# Residue replacements in a minibinder against peptidoglycan lytic exotransglycosylase

The target was a peptidoglycan lytic exotransglycosylase from Gammaproteobacteria.

Target sequence: MPENARIREQKQKYLRNKSYLHDVTLRAEPYMYWIAGQVKKRNMPMELVLLPIVESAFNPYATSGANAAGIWQIIPSTGRNYGLKQTHNYDARRDVVASTTAALNMMQRLNKCSTETGC

Starting binder: MKLLRFLSKEEFKKLRRRAEEEPDVVEEFVRMTGLLGGSFTSYLYELLEEDPEEAKREFISFLDFLYDQFFNN

All structures and binding outcomes here came from computer models, not from measurements.

## Arginine 31 to glutamate, methionine 32 to asparagine, tyrosine 43 to valine

With these replacements, binding was expected to weaken greatly relative to the starting design, which remained the current lead. Originally, binder Arg31 in helix 2 hydrogen-bonded to target Ser114, and binder Tyr43 in helix 3 touched target Asn4. Binder Met32 lay among target Pro45, Leu48, Met107 and Asn111, a mostly nonpolar patch that may suit a short amide poorly. The mutant could not be placed reliably, and no single replacement could be blamed.

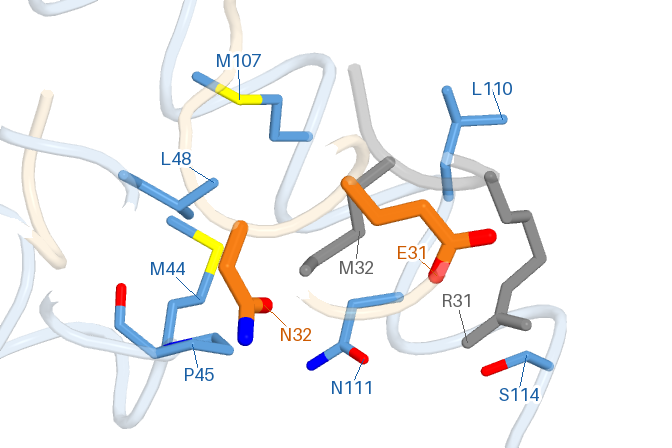
Methionine 32 to asparagine and arginine 31 to glutamate, overlaid on the earlier pose, with old side chains gray, new ones orange and target residues, including Leu48, Met107 and Ser114, blue. Throughout, dashed lines are the polar contacts of just the one model drawn; the description keeps to bonds found in a majority of the models.

## Glutamine 69 to asparagine

Predicted affinity for this mutant went up, and it became the current lead. The shorter amide in helix 4 still touched target Leu21. Elsewhere, binder Phe6, Met32 and Leu66 gained contacts with target Leu50, Met44 and Ile53, respectively, so the benefit may have come from a closer overall fit.

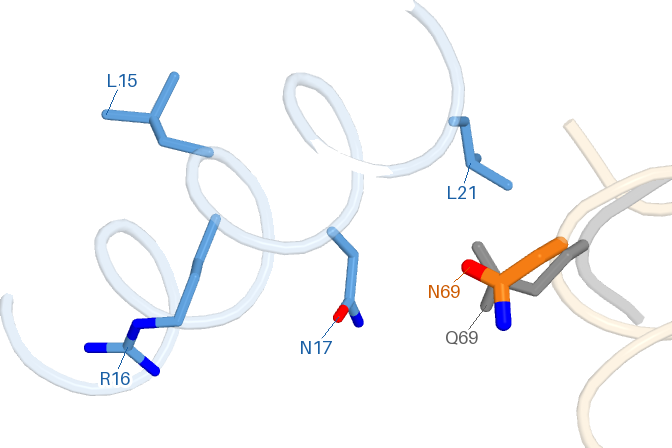
Glutamine 69 to asparagine, with target Leu15, Asn17 and Leu21.

## Leucine 4 to phenylalanine

The binder with phenylalanine 4 was a weaker predicted hit than the current lead and was set aside. In the N-terminal loop, leucine had touched target Leu50, while the ring also reached target Met32 and Ile53. However, binder Phe6 lost target Met46, suggesting that the added bulk disturbed a neighbor.

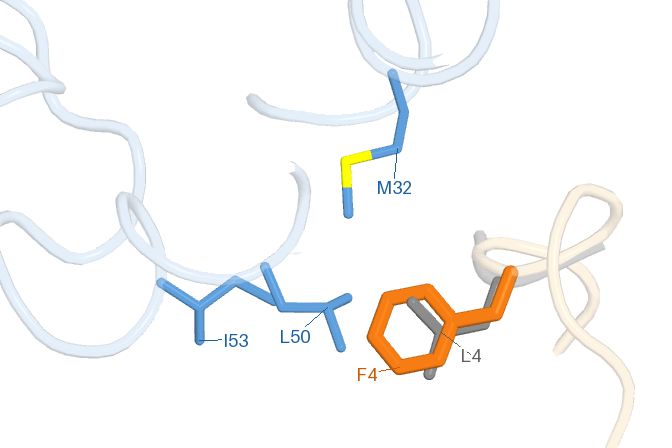
Leucine 4 to phenylalanine, with target Met32, Leu50 and Ile53.

## Phenylalanine 6 to glutamine, leucine 36 to valine, phenylalanine 62 to tyrosine

The prediction placed this mutant far below the current lead, and no dependable bound arrangement emerged. All three original side chains had occupied hydrophobic sites: binder Phe6 against target Met32, Ala36, Met46, Val49 and Leu50; binder Leu36 against target Ile74, Ala103, Met106 and Met107; and binder Phe62 against target Leu50 and Val54. Added polarity or shortened reach could each have contributed.

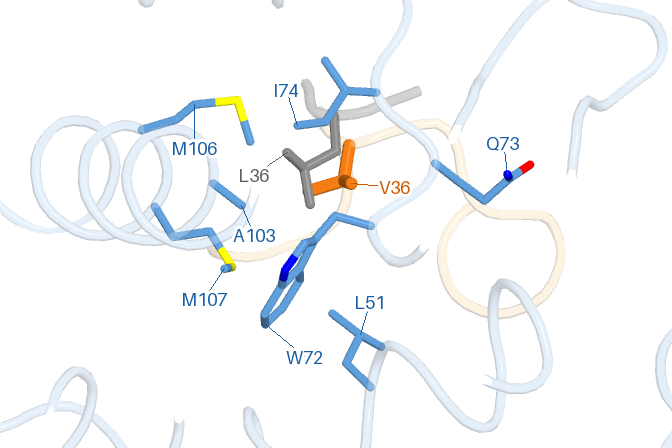
Leucine 36 to valine, with target Ile74, Ala103, Met106 and Met107.

## Leucine 36 to glutamine

Modelled affinity was greatly diminished by this replacement, and the binder's position became uncertain. At the end of helix 2, binder Leu36 had filled a nonpolar pocket while its backbone hydrogen-bonded to that of target Ile75. Glutamine is similar in size, so the likely cost was burying a polar amide without suitable partners.

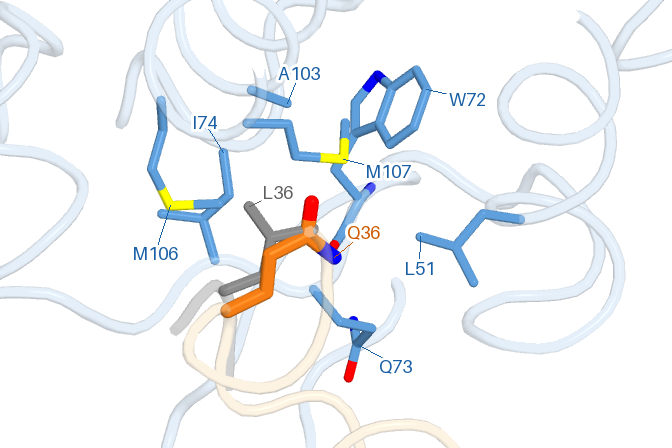
Leucine 36 to glutamine, with target Ile74, Ala103, Met106 and Met107.

## Leucine 4 to tyrosine

With tyrosine at position 4, binding was expected to weaken, and leucine stayed. The contact with target Leu50 disappeared without a stable substitute, and binder Leu3 lost target Ala28. Together with the phenylalanine result, this suggested that an aromatic ring fitted this loop position less well than leucine.

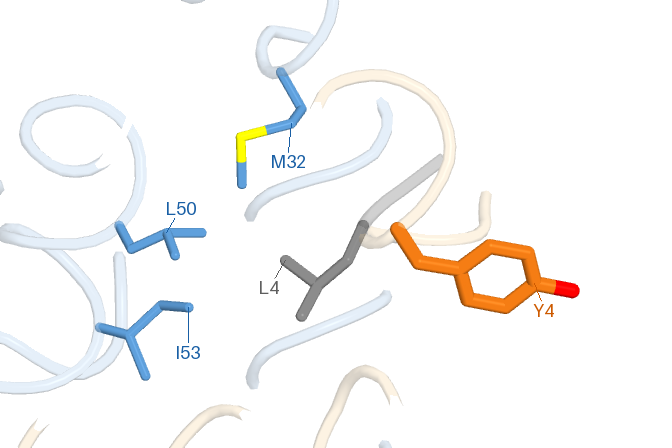
Leucine 4 to tyrosine, with target Met32, Leu50 and Ile53.

## Phenylalanine 6 to isoleucine

Predicted affinity for the isoleucine mutant went down, leaving the current lead unchanged. Binder Ile6 kept target Met32, Ala36 and Met46 and added Tyr33, but no longer reached Val49 or Leu50. In this setting, the smaller side chain apparently covered the hydrophobic patch less effectively.

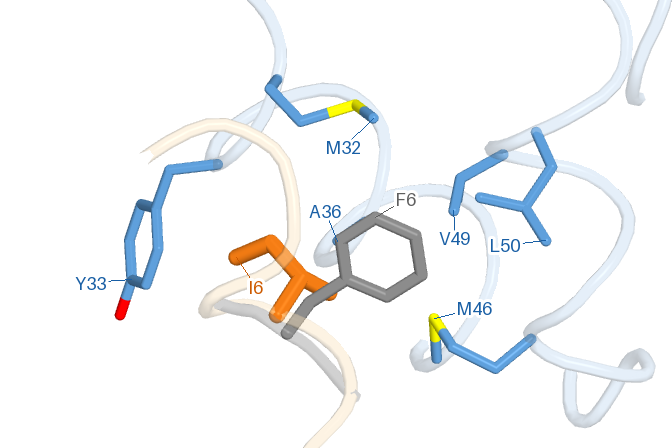
Phenylalanine 6 to isoleucine, with target Met32, Tyr33, Val49 and Leu50.

## Phenylalanine 40 to valine

The binder with valine 40 was a far weaker predicted hit than the current lead. This helix 3 residue still touched target Val54 and kept its backbone hydrogen bond to target Glu55, so its own contacts did not explain the drop. Removing the ring may have altered how the binder sat: its Gly38 lost a backbone bond to target Gln73, and its Phe6 and Phe62 both lost target Leu50.

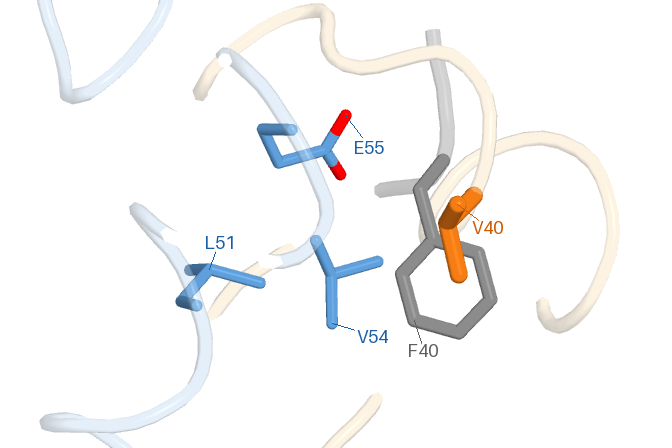
Phenylalanine 40 to valine, with target Leu51, Val54 and Glu55.

## Threonine 41 to arginine, asparagine 69 to aspartate

The calculation put this pair far below the current lead. In helix 3, binder Thr41 had touched target Leu51 and hydrogen-bonded to target Glu55 through both backbone and side chain. Arginine kept only the backbone bond, despite its complementary charge. Binder Asp69 retained target Leu21 and added a hydrogen bond to the backbone of target His22. Losing the hydroxyl at position 41 was a plausible cost, but neither replacement was tested alone.

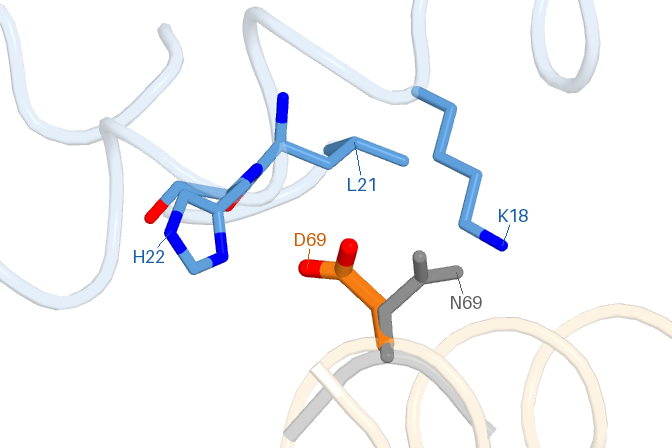
Asparagine 69 to aspartate, with the old binder overlaid on the new pose beside target Lys18, Leu21 and His22.

## Leucine 36 to histidine

Computed affinity was sharply diminished with histidine 36, and no trustworthy complex was obtained. Like glutamine, histidine brought polar atoms to the pocket lined by target Ile74, Ala103, Met106 and Met107. This supported the inference that the site preferred a nonpolar side chain shaped like leucine, which was retained.

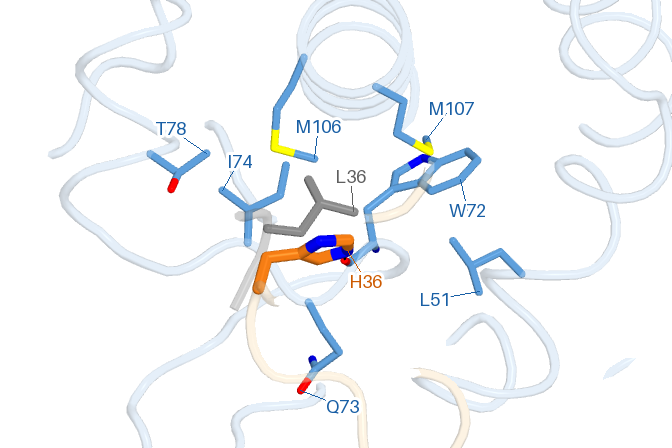
Leucine 36 to histidine, with target Ile74, Thr78, Met106 and Met107.

## Arginine 5 to alanine, glycine 38 to arginine, phenylalanine 65 to asparagine

When these replacements were applied, binding was predicted to weaken severely, and the mutant had no reliable placement. In the current lead, binder Arg5 only grazed target Tyr33, binder Phe65 rested against target Tyr20, and binder Gly38 bonded backbone to backbone with target Gln73. Crowding at the loop glycine or loss of the aromatic contact might have mattered, but their effects could not be separated.

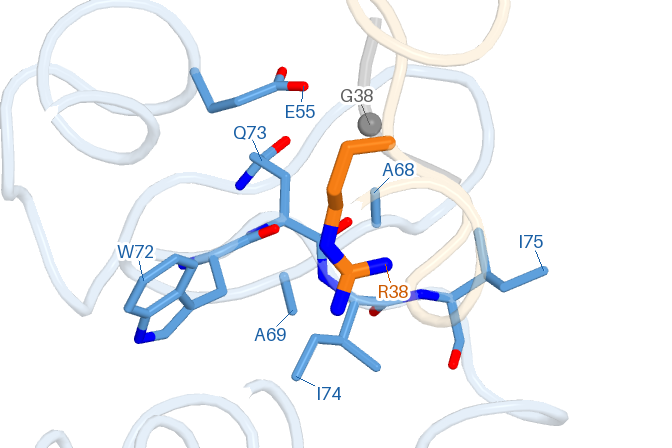
Glycine 38 to arginine, overlaid on the earlier pose near target Glu55, Trp72 and Gln73.

## Phenylalanine 29 to valine, phenylalanine 40 to asparagine

Predicted affinity for this mutant fell steeply, and it was dropped. The binder shifted on the target. Its Val29, in helix 2, kept target Glu47 but exchanged Leu48 for Pro45. Binder Asn40 touched target Val54 and hydrogen-bonded to its backbone, but lost the bond to target Glu55. Both rings may have helped seat the binder, although only position 40 had been changed alone.

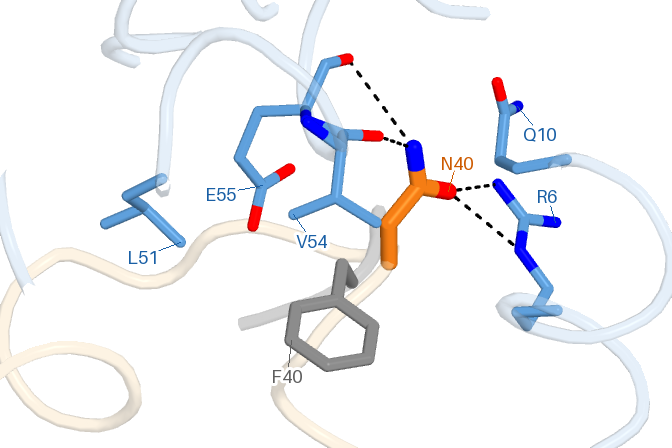
Phenylalanine 40 to asparagine, with target Leu51, Val54 and Glu55.

## Phenylalanine 6 to tyrosine, leucine 66 to histidine

The binder carrying this pair was a weaker computed hit than the current lead. Of the patch that phenylalanine had covered, binder Tyr6 retained only target Ala36, whereas binder His66 in helix 4 kept target Leu50 and Ile53. The lost contacts suggested a poorly tolerated hydroxyl, though placing histidine against nonpolar residues could also have been costly.

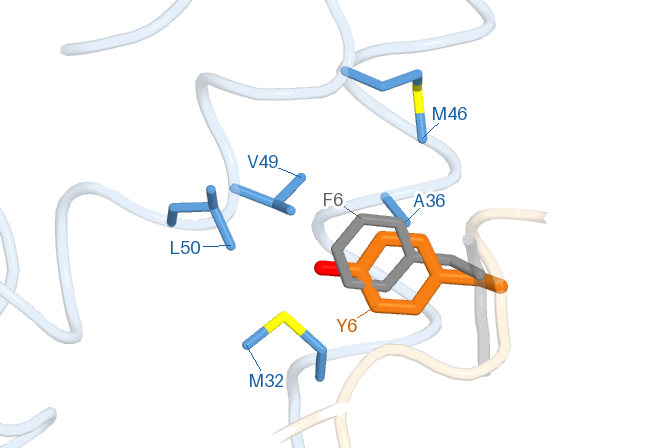
Phenylalanine 6 to tyrosine, with target Met32, Ala36, Met46 and Val49.

## Threonine 41 to serine

The prediction placed the serine mutant above the current lead, and it was carried forward. Binder Ser41 preserved the backbone and side-chain hydrogen bonds to target Glu55 while giving up target Leu51. Elsewhere, binder Glu28 gained target Pro45, and binder Leu35 lost its backbone bond to target Thr78. The hydroxyl seemed to be the useful part of threonine, although the contacts did not clearly explain the gain.

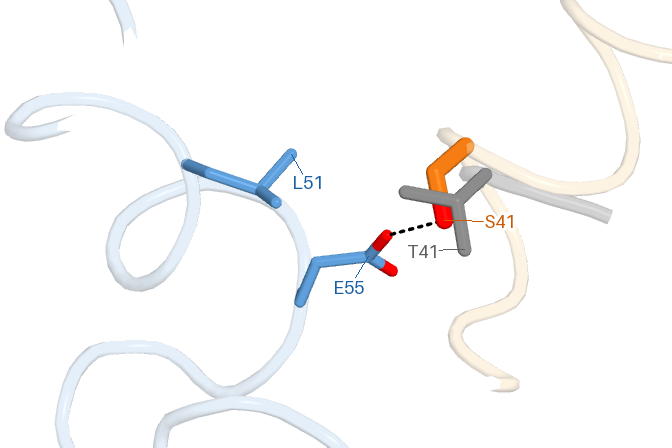
Threonine 41 to serine, with target Leu51 and Glu55.

## Arginine 5 to glycine, glutamate 28 to arginine, serine 61 to glycine

Modelled affinity improved with these replacements, and all three entered the current lead. In helix 2, binder Arg28 kept target Pro45 and added a hydrogen bond to target Asn111, as suits a long hydrogen-bond donor, although binder Arg31 lost its own bond there. Neither glycine made a lasting contact, but binder Leu4 gained target Val24, Thr25 and Ala28, perhaps through greater loop flexibility. No replacement could be credited individually.

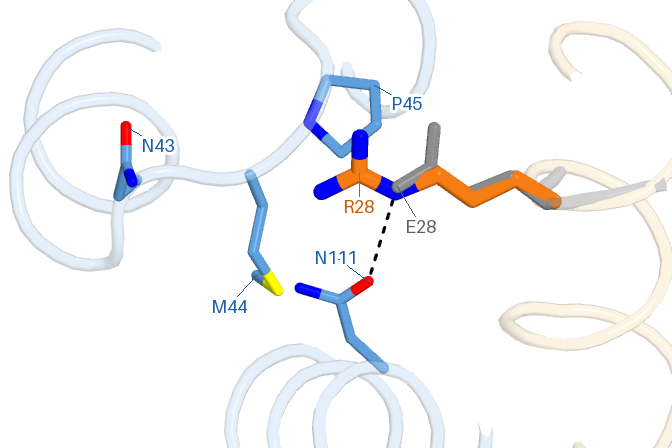
Glutamate 28 to arginine, with target Pro45 and Asn111.

## Phenylalanine 6 to isoleucine, leucine 35 to glycine

With this pair applied, binding was expected to strengthen, and the mutant became the current lead. Binder Leu35 in helix 2 had only brushed target Thr78 and Met106, whereas glycine restored the backbone hydrogen bond to Thr78. Binder Ile6 kept target Met32, Ala36 and Val49 but lost Met46. Isoleucine alone had been unfavorable earlier, making glycine a plausible source of the gain, but the surrounding sequence had also changed since then.

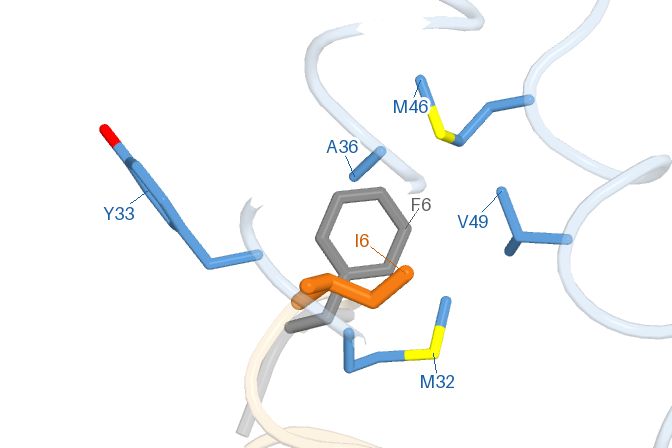
Phenylalanine 6 to isoleucine, with target Met32, Ala36, Met46 and Val49.

## Glycine 38 to leucine

Predicted affinity for the leucine mutant dropped sharply, so glycine stayed. The backbone bond to target Gln73 gave way to a glancing contact, and binder Gly35 lost its bond to target Thr78. The loop between helices 2 and 3 probably needed glycine's small size or backbone freedom to approach the target closely.

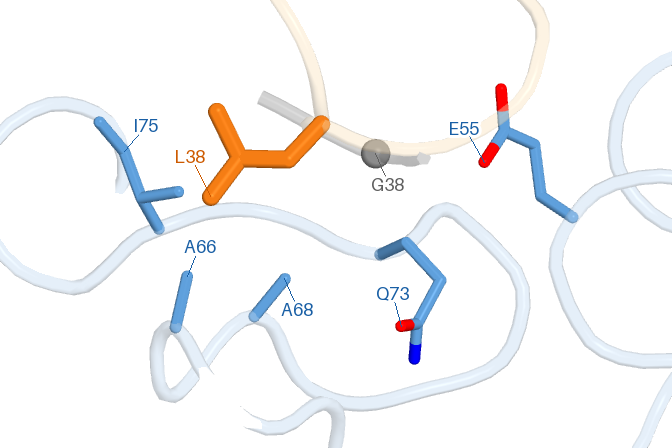
Glycine 38 to leucine, with target Glu55, Gln73 and Ile75.

## Phenylalanine 29 to histidine, phenylalanine 65 to leucine

This mutant was a weaker predicted hit than the current lead and was not kept. Binder Phe29 had lain against target Glu47, Leu48 and Leu51, whereas histidine only skimmed Glu47 and Leu48. In helix 4, binder Leu65 met target Gln12 and Leu15 instead of Tyr20. Looser packing at position 29 was a reasonable explanation, but either replacement could have contributed.

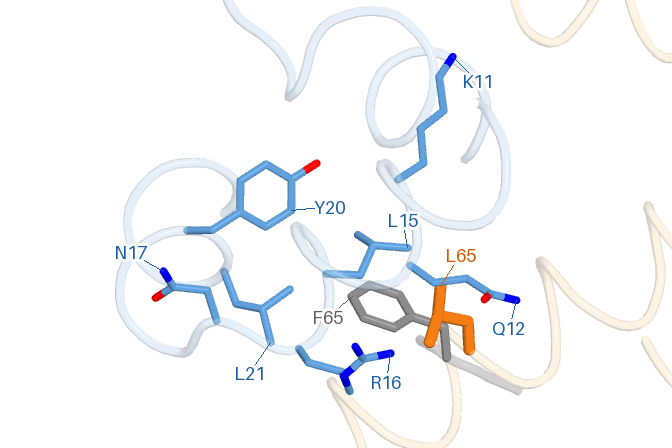
Phenylalanine 65 to leucine, with target Gln12, Leu15 and Tyr20.

## The final design and what the predictions favored

The best design overall was the mutant that introduced isoleucine 6 together with glycine 35. It also carried glycine 5, arginine 28, serine 41, glycine 61 and asparagine 69, and was predicted to bind far better than the starting design.

Final binder: MKLLGILSKEEFKKLRRRAEEEPDVVERFVRMTGGLGGSFSSYLYELLEEDPEEAKREFIGFLDFLYDNFFNN

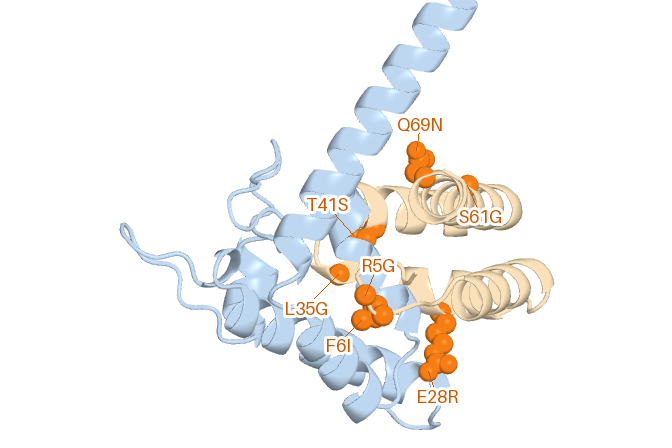
The whole final complex, with the target pale blue, the binder pale orange and side chains that differ from the start as orange spheres.

The predictions favored hydrophobic anchors around a closely fitting, hydrogen-bonded backbone. The clearest preferences were for binder Leu36 in the pocket formed by target Ala103, Met106 and Met107, binder Gly38 beside target Gln73, and a large ring at binder Phe40 against target Val54. Target Glu55 was best served by a small hydroxyl side chain at binder position 41, with serine ahead of threonine.

Farther out on the binder, the predictions favored leucine at 4, the shorter amide at 69, and a nonpolar residue at 6, where isoleucine was retained only in combination. Evidence for phenylalanine at 29, 62 and 65, methionine at 32, leucine at 66, arginine at 28 and glycine at 35 came from grouped replacements and was less certain. The choices to avoid were polar residues at 36, bulk at 38, smaller side chains at 40 and aromatic rings at 4.